# Side-chain replacements in a minibinder against a DUF4325 domain-containing protein

The target was a DUF4325 domain-containing protein from Gammaproteobacteria.

Target sequence: MNTIKVYDLTGRNAISMQKGDKIYQILIENIMEKQKTILDFKDVSLFASPFFNAAIGHLLKDITIDELLIYMEPTNLNDTGKELLNLVISNALSFYSEKENKSE

Starting binder sequence: MNFDEYMEFVEDKLADILIIKRKVLKENDIEAIKKFIKGIEVFEKLIDEYFEKVKSVNEEELEFYYRSVKIELKLLKKILKKQLKKVKKK

The predicted pose of the binder on its target:
Amino acid sequence: MNTIKVYDLTGRNAISMQKGDKIYQILIENIMEKQKTILDFKDVSLFASPFFNAAIGHLLKDITIDELLIYMEPTNLNDTGKELLNLVISNALSFYSEKENKSE
Amino acid sequence: MNFDEYMEFVEDKLADILIIKRKVLKENDIEAIKKFIKGIEVFEKLIDEYFEKVKSVNEEELEFYYRSVKIELKLLKKILKKQLKKVKKK
């Protein structure tokens, strides 16, 4: 089990794909090793969808929502961050389900 | 325009929008809220125009981020419209 201080990777503003990709790389590696990751968002105040999509939404291309919930836990995420993360997860699930059906 | 240039543009504008959101919601000024909603609509149109011009080797990735930003902006407008109704009732 690993705890990651997101602020150390993003600073106050978690907006960009690039910053999200840093989180993604840690998460996917730990998931492959069956290790839970706690993402500590203390002191991160601004969030945008490119960050969450790159960091977390991208995982849902290859893993299930059940696996995501087992291996990733956000902590100290402010109310706007929680709302945006939930939106990103919902959108990613819908998007990848749609693409899977078409590629049959 | 390539995908990285498109995302840099979008991310820069999102950063500005999030700073303005915090200020506008704190101040609760009816005209500032209305003006901000119109600014978001202008940004949405720019995203649509640029999306049509973007050259990307990964169309799935482009579509994913394009749709997600549009939905994020829709949520922001919903929040602003709710706040506008609240301020008008007082």
């Amino acid at each position: 089990m690993n705890t990651i201080k997101v602020y150390d990777l993003t600073g106050r503003n978690a907006i960009s794909m690039q910053k999200g990709d840093k989180i993604y790389q840690i998460l996917i590696e730990n998931i492959m090793e069956k290790q839970k990751t706690i993402l500590d968002f203390k002191d991160v105040s601004l969030f945008a969808s490119p960050f969450f999509n790159a960091a977390i939404g991208h995982l849902l291309k290859d893993i299930t929502i059940d696996e995501l919930l087992i291996y990733m836990e956000p902590t100290n995420l402010n109310d706007t961050g929680k709302e945006l993360l939930n939106l990103v997860i919902s959108n990613a699930l819908s998007f990848y389900s749609e693409k899977e059906n078409k590629s049959e | 325009m390539n995908f990285d240039e498109y995302m840099e543009f979008v991310e820069d504008k999102l950063a500005d929008i999030l700073i303005i959101k915090r200020k506008v919601l704190k101040e609760n000024d009816i005209e500032a809220i209305k003006k901000f909603i119109k600014g978001i609509e202008v940004f949405e149109k720019l995203i649509d125009e640029y999306f049509e011009k973007v050259k990307s080797v990964n169309e799935e990735e482009l579509e994913f981020y394009y749709r997600s930003v549009k939905i994020e902006l829709k949520l922001l407008k919903k929040i602003l419209k709710k706040q506008l109704k609240k301020v008008k009732k007082k």

All structures and binding effects described here were computed rather than measured, and they may be mistaken.

1. Ala15Leu, in the binder's first helix, scored above the starting design. Alanine had only grazed the target's Ile15, whereas leucine packed against both Ile15 and Asn13 in that target loop. The binder's Leu18 gave up its own contact with Ile15, but the longer nonpolar side chain at position 15 probably covered the loop better. This mutant became the incumbent, the best design so far and the basis for further replacements.

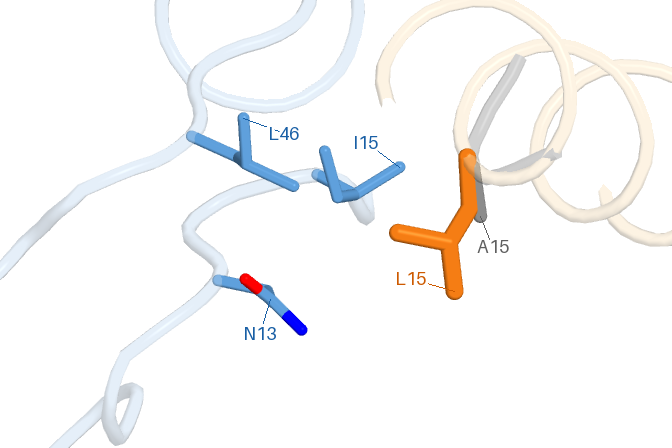
Ala15Leu beside target Asn13, Ile15 and Leu46, with the old side chain in gray, the new one in orange and target residues in blue. Each close-up shows one of several predicted models, with close polar atoms joined by dashes; only those that persist from model to model count as bonds in the text.

2. Glu11Trp, also in the first helix, was expected to hurt binding badly. Glutamate had rested against the target's Ser16 and Pro50 and formed a hydrogen bond to the backbone of its Met17. With tryptophan, the binder could not be placed reliably on the target, so there were no new contacts to interpret. A bulky indole cannot accept a hydrogen bond as a carboxylate does, which may explain the loss. The incumbent stayed.

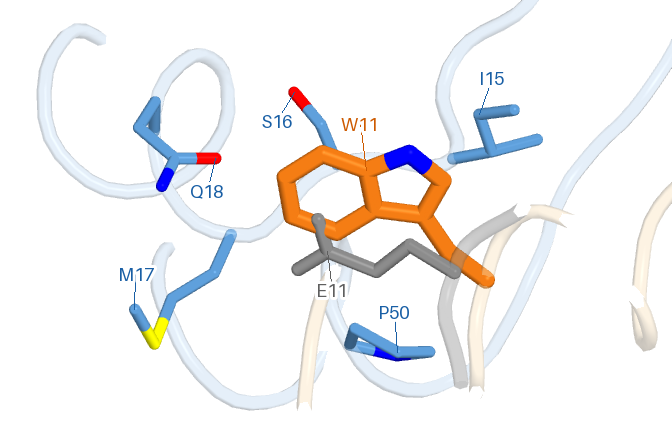
Glu11Trp with target Ile15, Ser16, Met17, Gln18 and Pro50.

3. Glu11Phe + Tyr65Ser gave a far lower predicted affinity than the incumbent and was discarded. Again, no trustworthy bound arrangement emerged. Phenylalanine could not supply glutamate's hydrogen bond, while serine removed a third-helix ring that had lain against the target's Met17, Pro50, Asn53 and Ala54 and bonded to the Ala54 backbone. Either replacement could have been damaging, and their effects could not be separated.

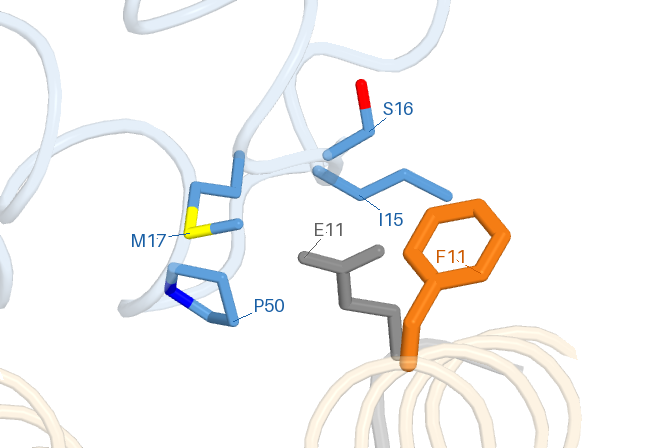
Glu11Phe with target Ile15, Ser16, Met17 and Pro50.

4. Glu11Leu scored far below the incumbent and was dropped. Leucine touched the target's Ile15 and Ser16 but lost the Pro50 contact and the bond to the Met17 backbone. The binder's Leu14, Leu15 and Tyr65 also came away from target Ala48, Asn13 and Ala54, respectively. Leucine is close to glutamate in size, so bulk alone was an unlikely explanation. All the replacements tried here lacked a hydrogen-bond acceptor, suggesting that this polar link helped seat the first helix.

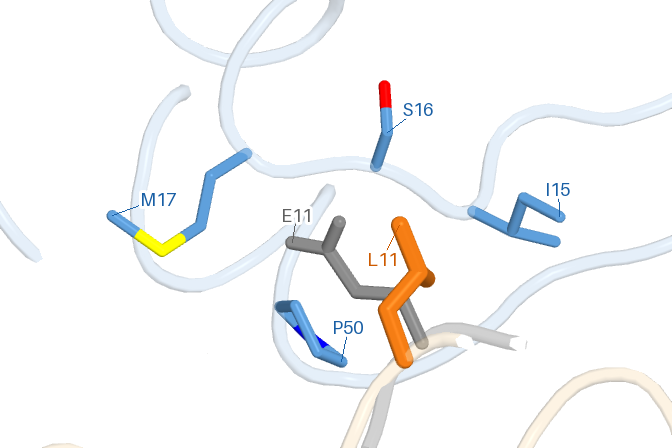
Glu11Leu with target Ile15, Ser16, Met17 and Pro50.

5. Lys88Arg, near the end of the third helix, left predicted affinity about the same. Neither side chain made a lasting contact with the target, and the positive charge was conserved, so the interface had little reason to respond. The incumbent kept its lysine.

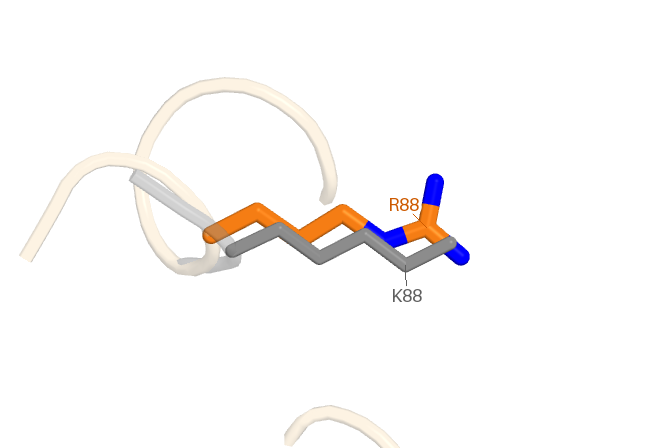
Lys88Arg, with no target residue near enough to be drawn.

6. Phe64Trp + Glu72Tyr, both in the third helix, was expected to hurt greatly and was set aside. Phe64 had nestled among the target's Asn53, Gly57, Ala92, Phe95 and Tyr96, and tryptophan kept most of these neighbors while trading Tyr96 for Asn91. Glu72 had packed against target Ala48, Ser49 and Leu84 and hydrogen-bonded to both the backbone and side chain of Ser49, but tyrosine retained only Leu84. The binder's Leu15 and Leu75 also lost target Asn13 and Glu83, respectively. The missing Ser49 bonds were a plausible cause, although this pair alone could not assign the blame.

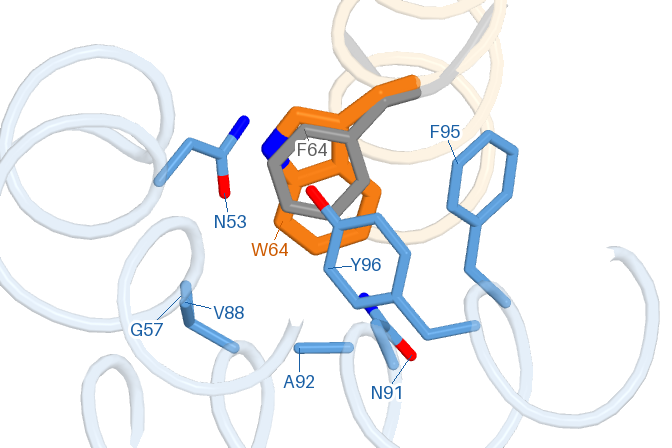
Phe64Trp with target Asn53, Gly57, Val88, Asn91, Ala92, Phe95 and Tyr96.

7. For Leu18Phe + Lys21Gln, in the first helix, predicted affinity was much lower, and the incumbent stood. Leucine had packed on the target's Leu46, whereas phenylalanine lay against Ala48. Lysine's faint contact with target Thr80 disappeared with glutamine. On the third helix, the binder's Phe64 lost target Gly57 and its Leu75 lost Glu83. The rigid ring may have shifted how the binder sat, but neither replacement was tested alone.

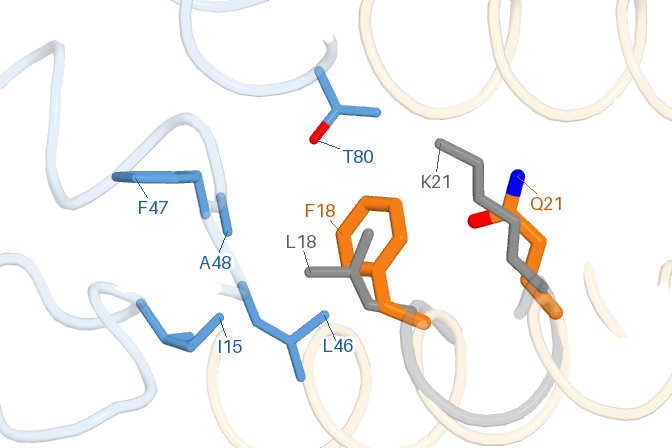
Leu18Phe + Lys21Gln with target Ile15, Leu46, Phe47, Ala48 and Thr80.

8. Ser68Ala + Lys78Arg, in the third helix, scored above the incumbent and took its place. Serine had hydrogen-bonded to the target's Asn53 and Asn91, while alanine only brushed these residues and Ser49. Position 78 had no persistent target contact before or after. The binder's Phe64 gained a hydrogen bond from its backbone to target Asn53 and new packing on His58, although Leu15 lost target Asn13 and Tyr65 lost its bond to the Ala54 backbone. Alanine is small and favors helices, so it may have let the helix settle more snugly, but the gain could be credited only to the pair. Evidently the serine's hydrogen bonds were dispensable in this combination.

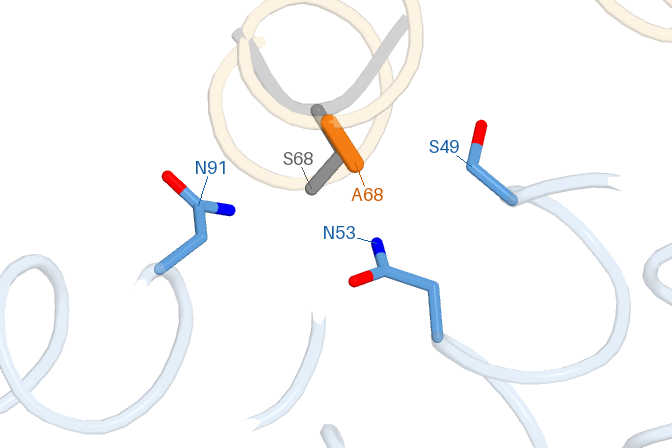
Ser68Ala with target Ser49, Asn53 and Asn91.

9. Ile19Thr, in the first helix, scored about level with the new incumbent. Both side chains merely skimmed the target's Leu46, so a smaller, more polar residue probably sacrificed little packing. Contacts appeared between binder Leu15 and target Ile15 and between binder Glu60 and target Lys99, without a clear benefit. Isoleucine was retained.

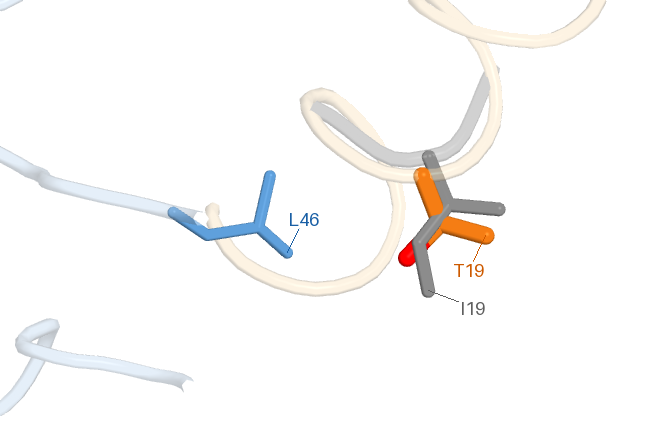
Ile19Thr with target Leu46.

10. Glu72Tyr, this time alone, brought predicted affinity far below the incumbent's and was rejected. Tyrosine lay against the target's Ser49 and Leu84, but the Ala48 contact and the hydrogen bonds to Ser49 were gone. The binder's Phe64 lost its links to the target through the Asn53 backbone-mediated bond and His58 packing, while Tyr65 regained its bond to the Ala54 backbone. The ring apparently could not place its hydroxyl where glutamate's oxygens had sat. This replacement might therefore have sufficed to sink mutant 6, leaving the effect of Phe64Trp unresolved.

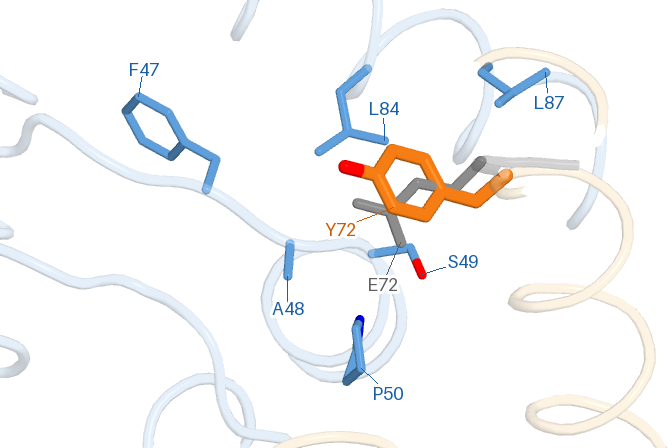
Glu72Tyr with target Phe47, Ala48, Ser49, Pro50, Leu84 and Leu87.

11. Glu41Lys, in the second helix, was expected neither to help nor to hurt. The charge was reversed, but neither residue engaged the target in any sustained way, which probably accounted for the indifference. The replacement was not carried forward.

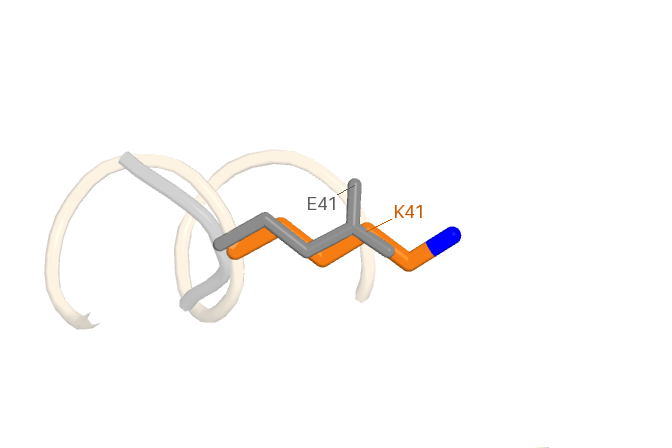
Glu41Lys, with no target residue close enough to show.

12. With Glu72Gln, predicted affinity was essentially unchanged. Glutamine preserved the packing on the target's Ala48, Ser49 and Leu84 and the bonds to the Ser49 backbone and side chain, and it added a bond to the Phe47 backbone. The binder's Ala68 backbone also bonded to target Ser49, and binder Leu15 packed on target Asn13 and Ile15. These additions brought no clear gain, so glutamate stayed. Set beside tyrosine, the result suggested that position 72 needed glutamate's shape and hydrogen bonding more than its charge.

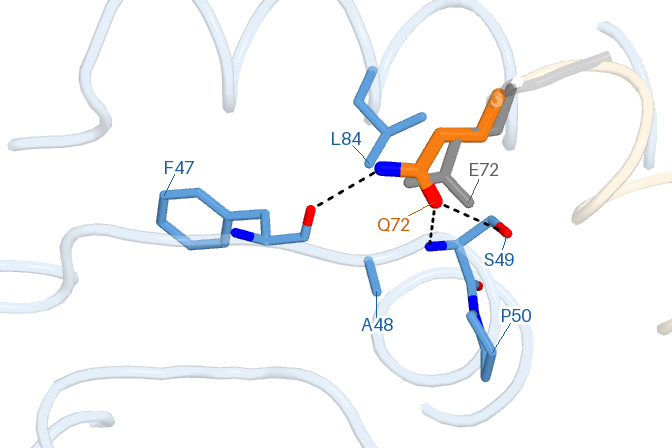
Glu72Gln with target Phe47, Ala48, Ser49, Pro50 and Leu84.

13. Lys82Asp, late in the third helix, scored much the same as the incumbent. Neither lysine nor aspartate held a contact with the target, so this charge reversal, like that at position 41, seemed too remote to matter. It was not adopted.

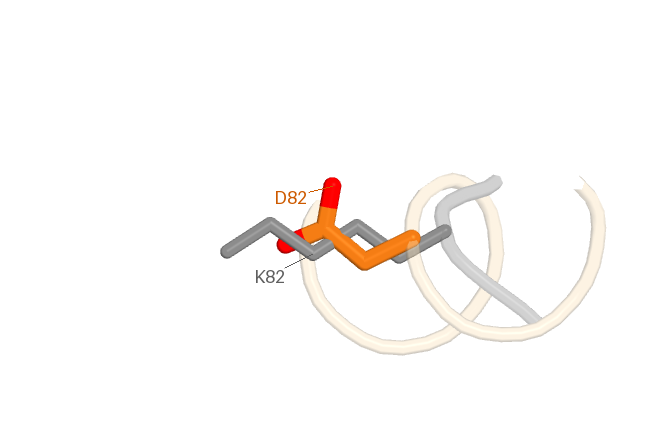
Lys82Asp, with no target residue within drawing range.

14. Ile40Thr + Glu61Gln, in the second and third helices respectively, made no appreciable difference to predicted affinity. Position 40 remained out of contact with the target. Glu61 had also lacked a regular partner, whereas glutamine lightly touched target Met17, and the binder's Met7 lost its packing on that same residue. This small rearrangement appeared to be tolerated, and the incumbent remained.

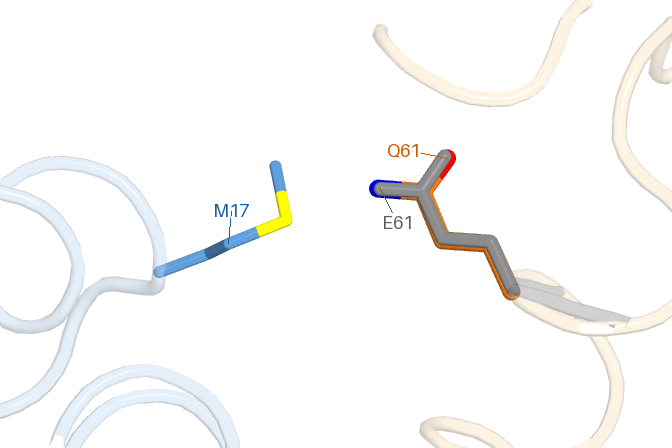
Glu61Gln with target Met17.

15. Ile71Val, in the third helix, scored on a par with the incumbent. Valine packed on the target's Leu87 and Asn91 just as isoleucine had. Both are nonpolar and branched next to the backbone, and isoleucine's extra carbon apparently contributed little. With nothing gained, isoleucine was kept.

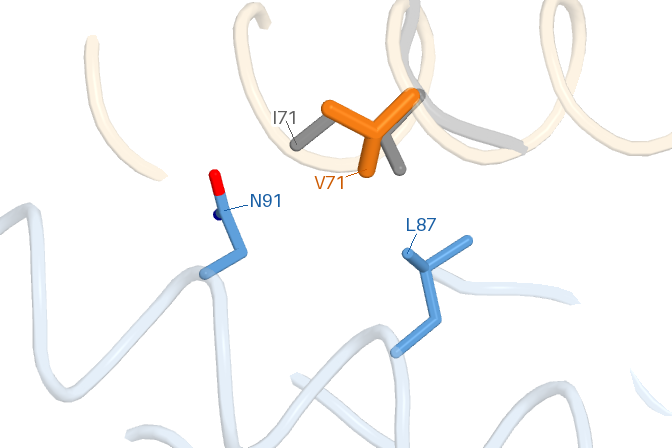
Ile71Val with target Leu87 and Asn91.

16. Met7Lys + Ile19Thr, both in the first helix, left predicted affinity roughly where it was and did not displace the incumbent. Methionine had packed on the target's Met17 and Pro50, while lysine kept only Met17, presumably through its hydrocarbon stem. Threonine again just grazed target Leu46. The binder's Leu15 and Leu18 gained target Ile15 and its Glu61 gained Met17, while Leu14 lost target Ala48 and Tyr65 lost Asn53 and Ala54. These shifts may have offset one another. Since Ile19Thr alone had been neutral, lysine seemed acceptable at position 7.

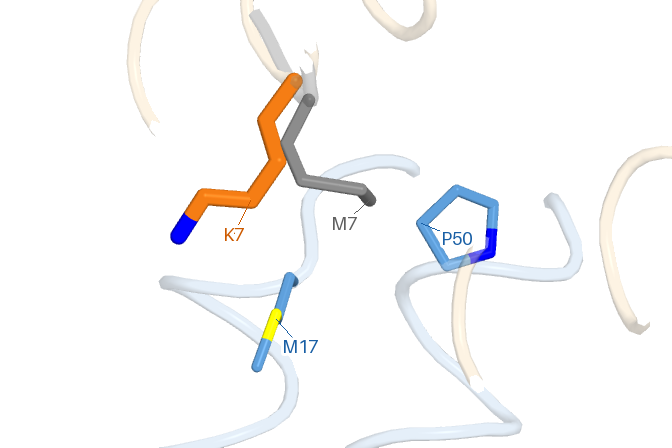
Met7Lys with target Met17 and Pro50.

The best design overall was mutant 8, which carried Ala15Leu + Ser68Ala + Lys78Arg. It scored above the starting design, and its interface was modelled with confidence.

Final binder sequence: MNFDEYMEFVEDKLLDILIIKRKVLKENDIEAIKKFIKGIEVFEKLIDEYFEKVKSVNEEELEFYYRAVKIELKLLKRILKKQLKKVKKK

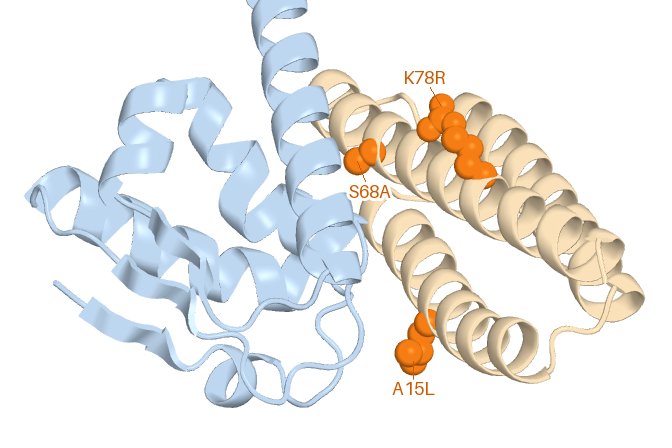
The whole final complex, with the target in pale blue, the binder in pale orange and the side chains that differ from the start as orange spheres.

The predictions favored a binder that met this target with its first and third helices, anchored by two polar side chains. Position 11 did best as glutamate, bonded to the backbone of target Met17. Position 72 accepted glutamate or glutamine, either of which bonded to target Ser49. Nonpolar or aromatic residues at 11 and tyrosine at 72 were the clearest things to avoid.

Around these anchors, the favored design supplied mostly nonpolar packing. Binder Phe64 sat among target Asn53, Gly57, His58, Ala92, Phe95 and Tyr96, and binder Tyr65 covered target Met17, Pro50, Asn53 and Ala54. Binder Leu14 and Leu18 met the target loop at Ala48 and Leu46, while Ile71 and Leu75 met target Leu87. Phe64Trp, Tyr65Ser and Leu18Phe appeared only in poorly scoring pairs, so they warranted caution without being individually ruled out. The binder's Glu60, Glu63 and Arg67 formed salt bridges with target Lys61, Lys99 and Glu98, respectively, though their value was never tested.

The predictions also preferred leucine to alanine at binder position 15, even though its contacts came and went, and favored alanine at 68 in company with arginine at 78. Positions 7, 19 and 71 tolerated the alternatives tried, and changes away from the interface at 41, 82 and 88 offered no predicted advantage.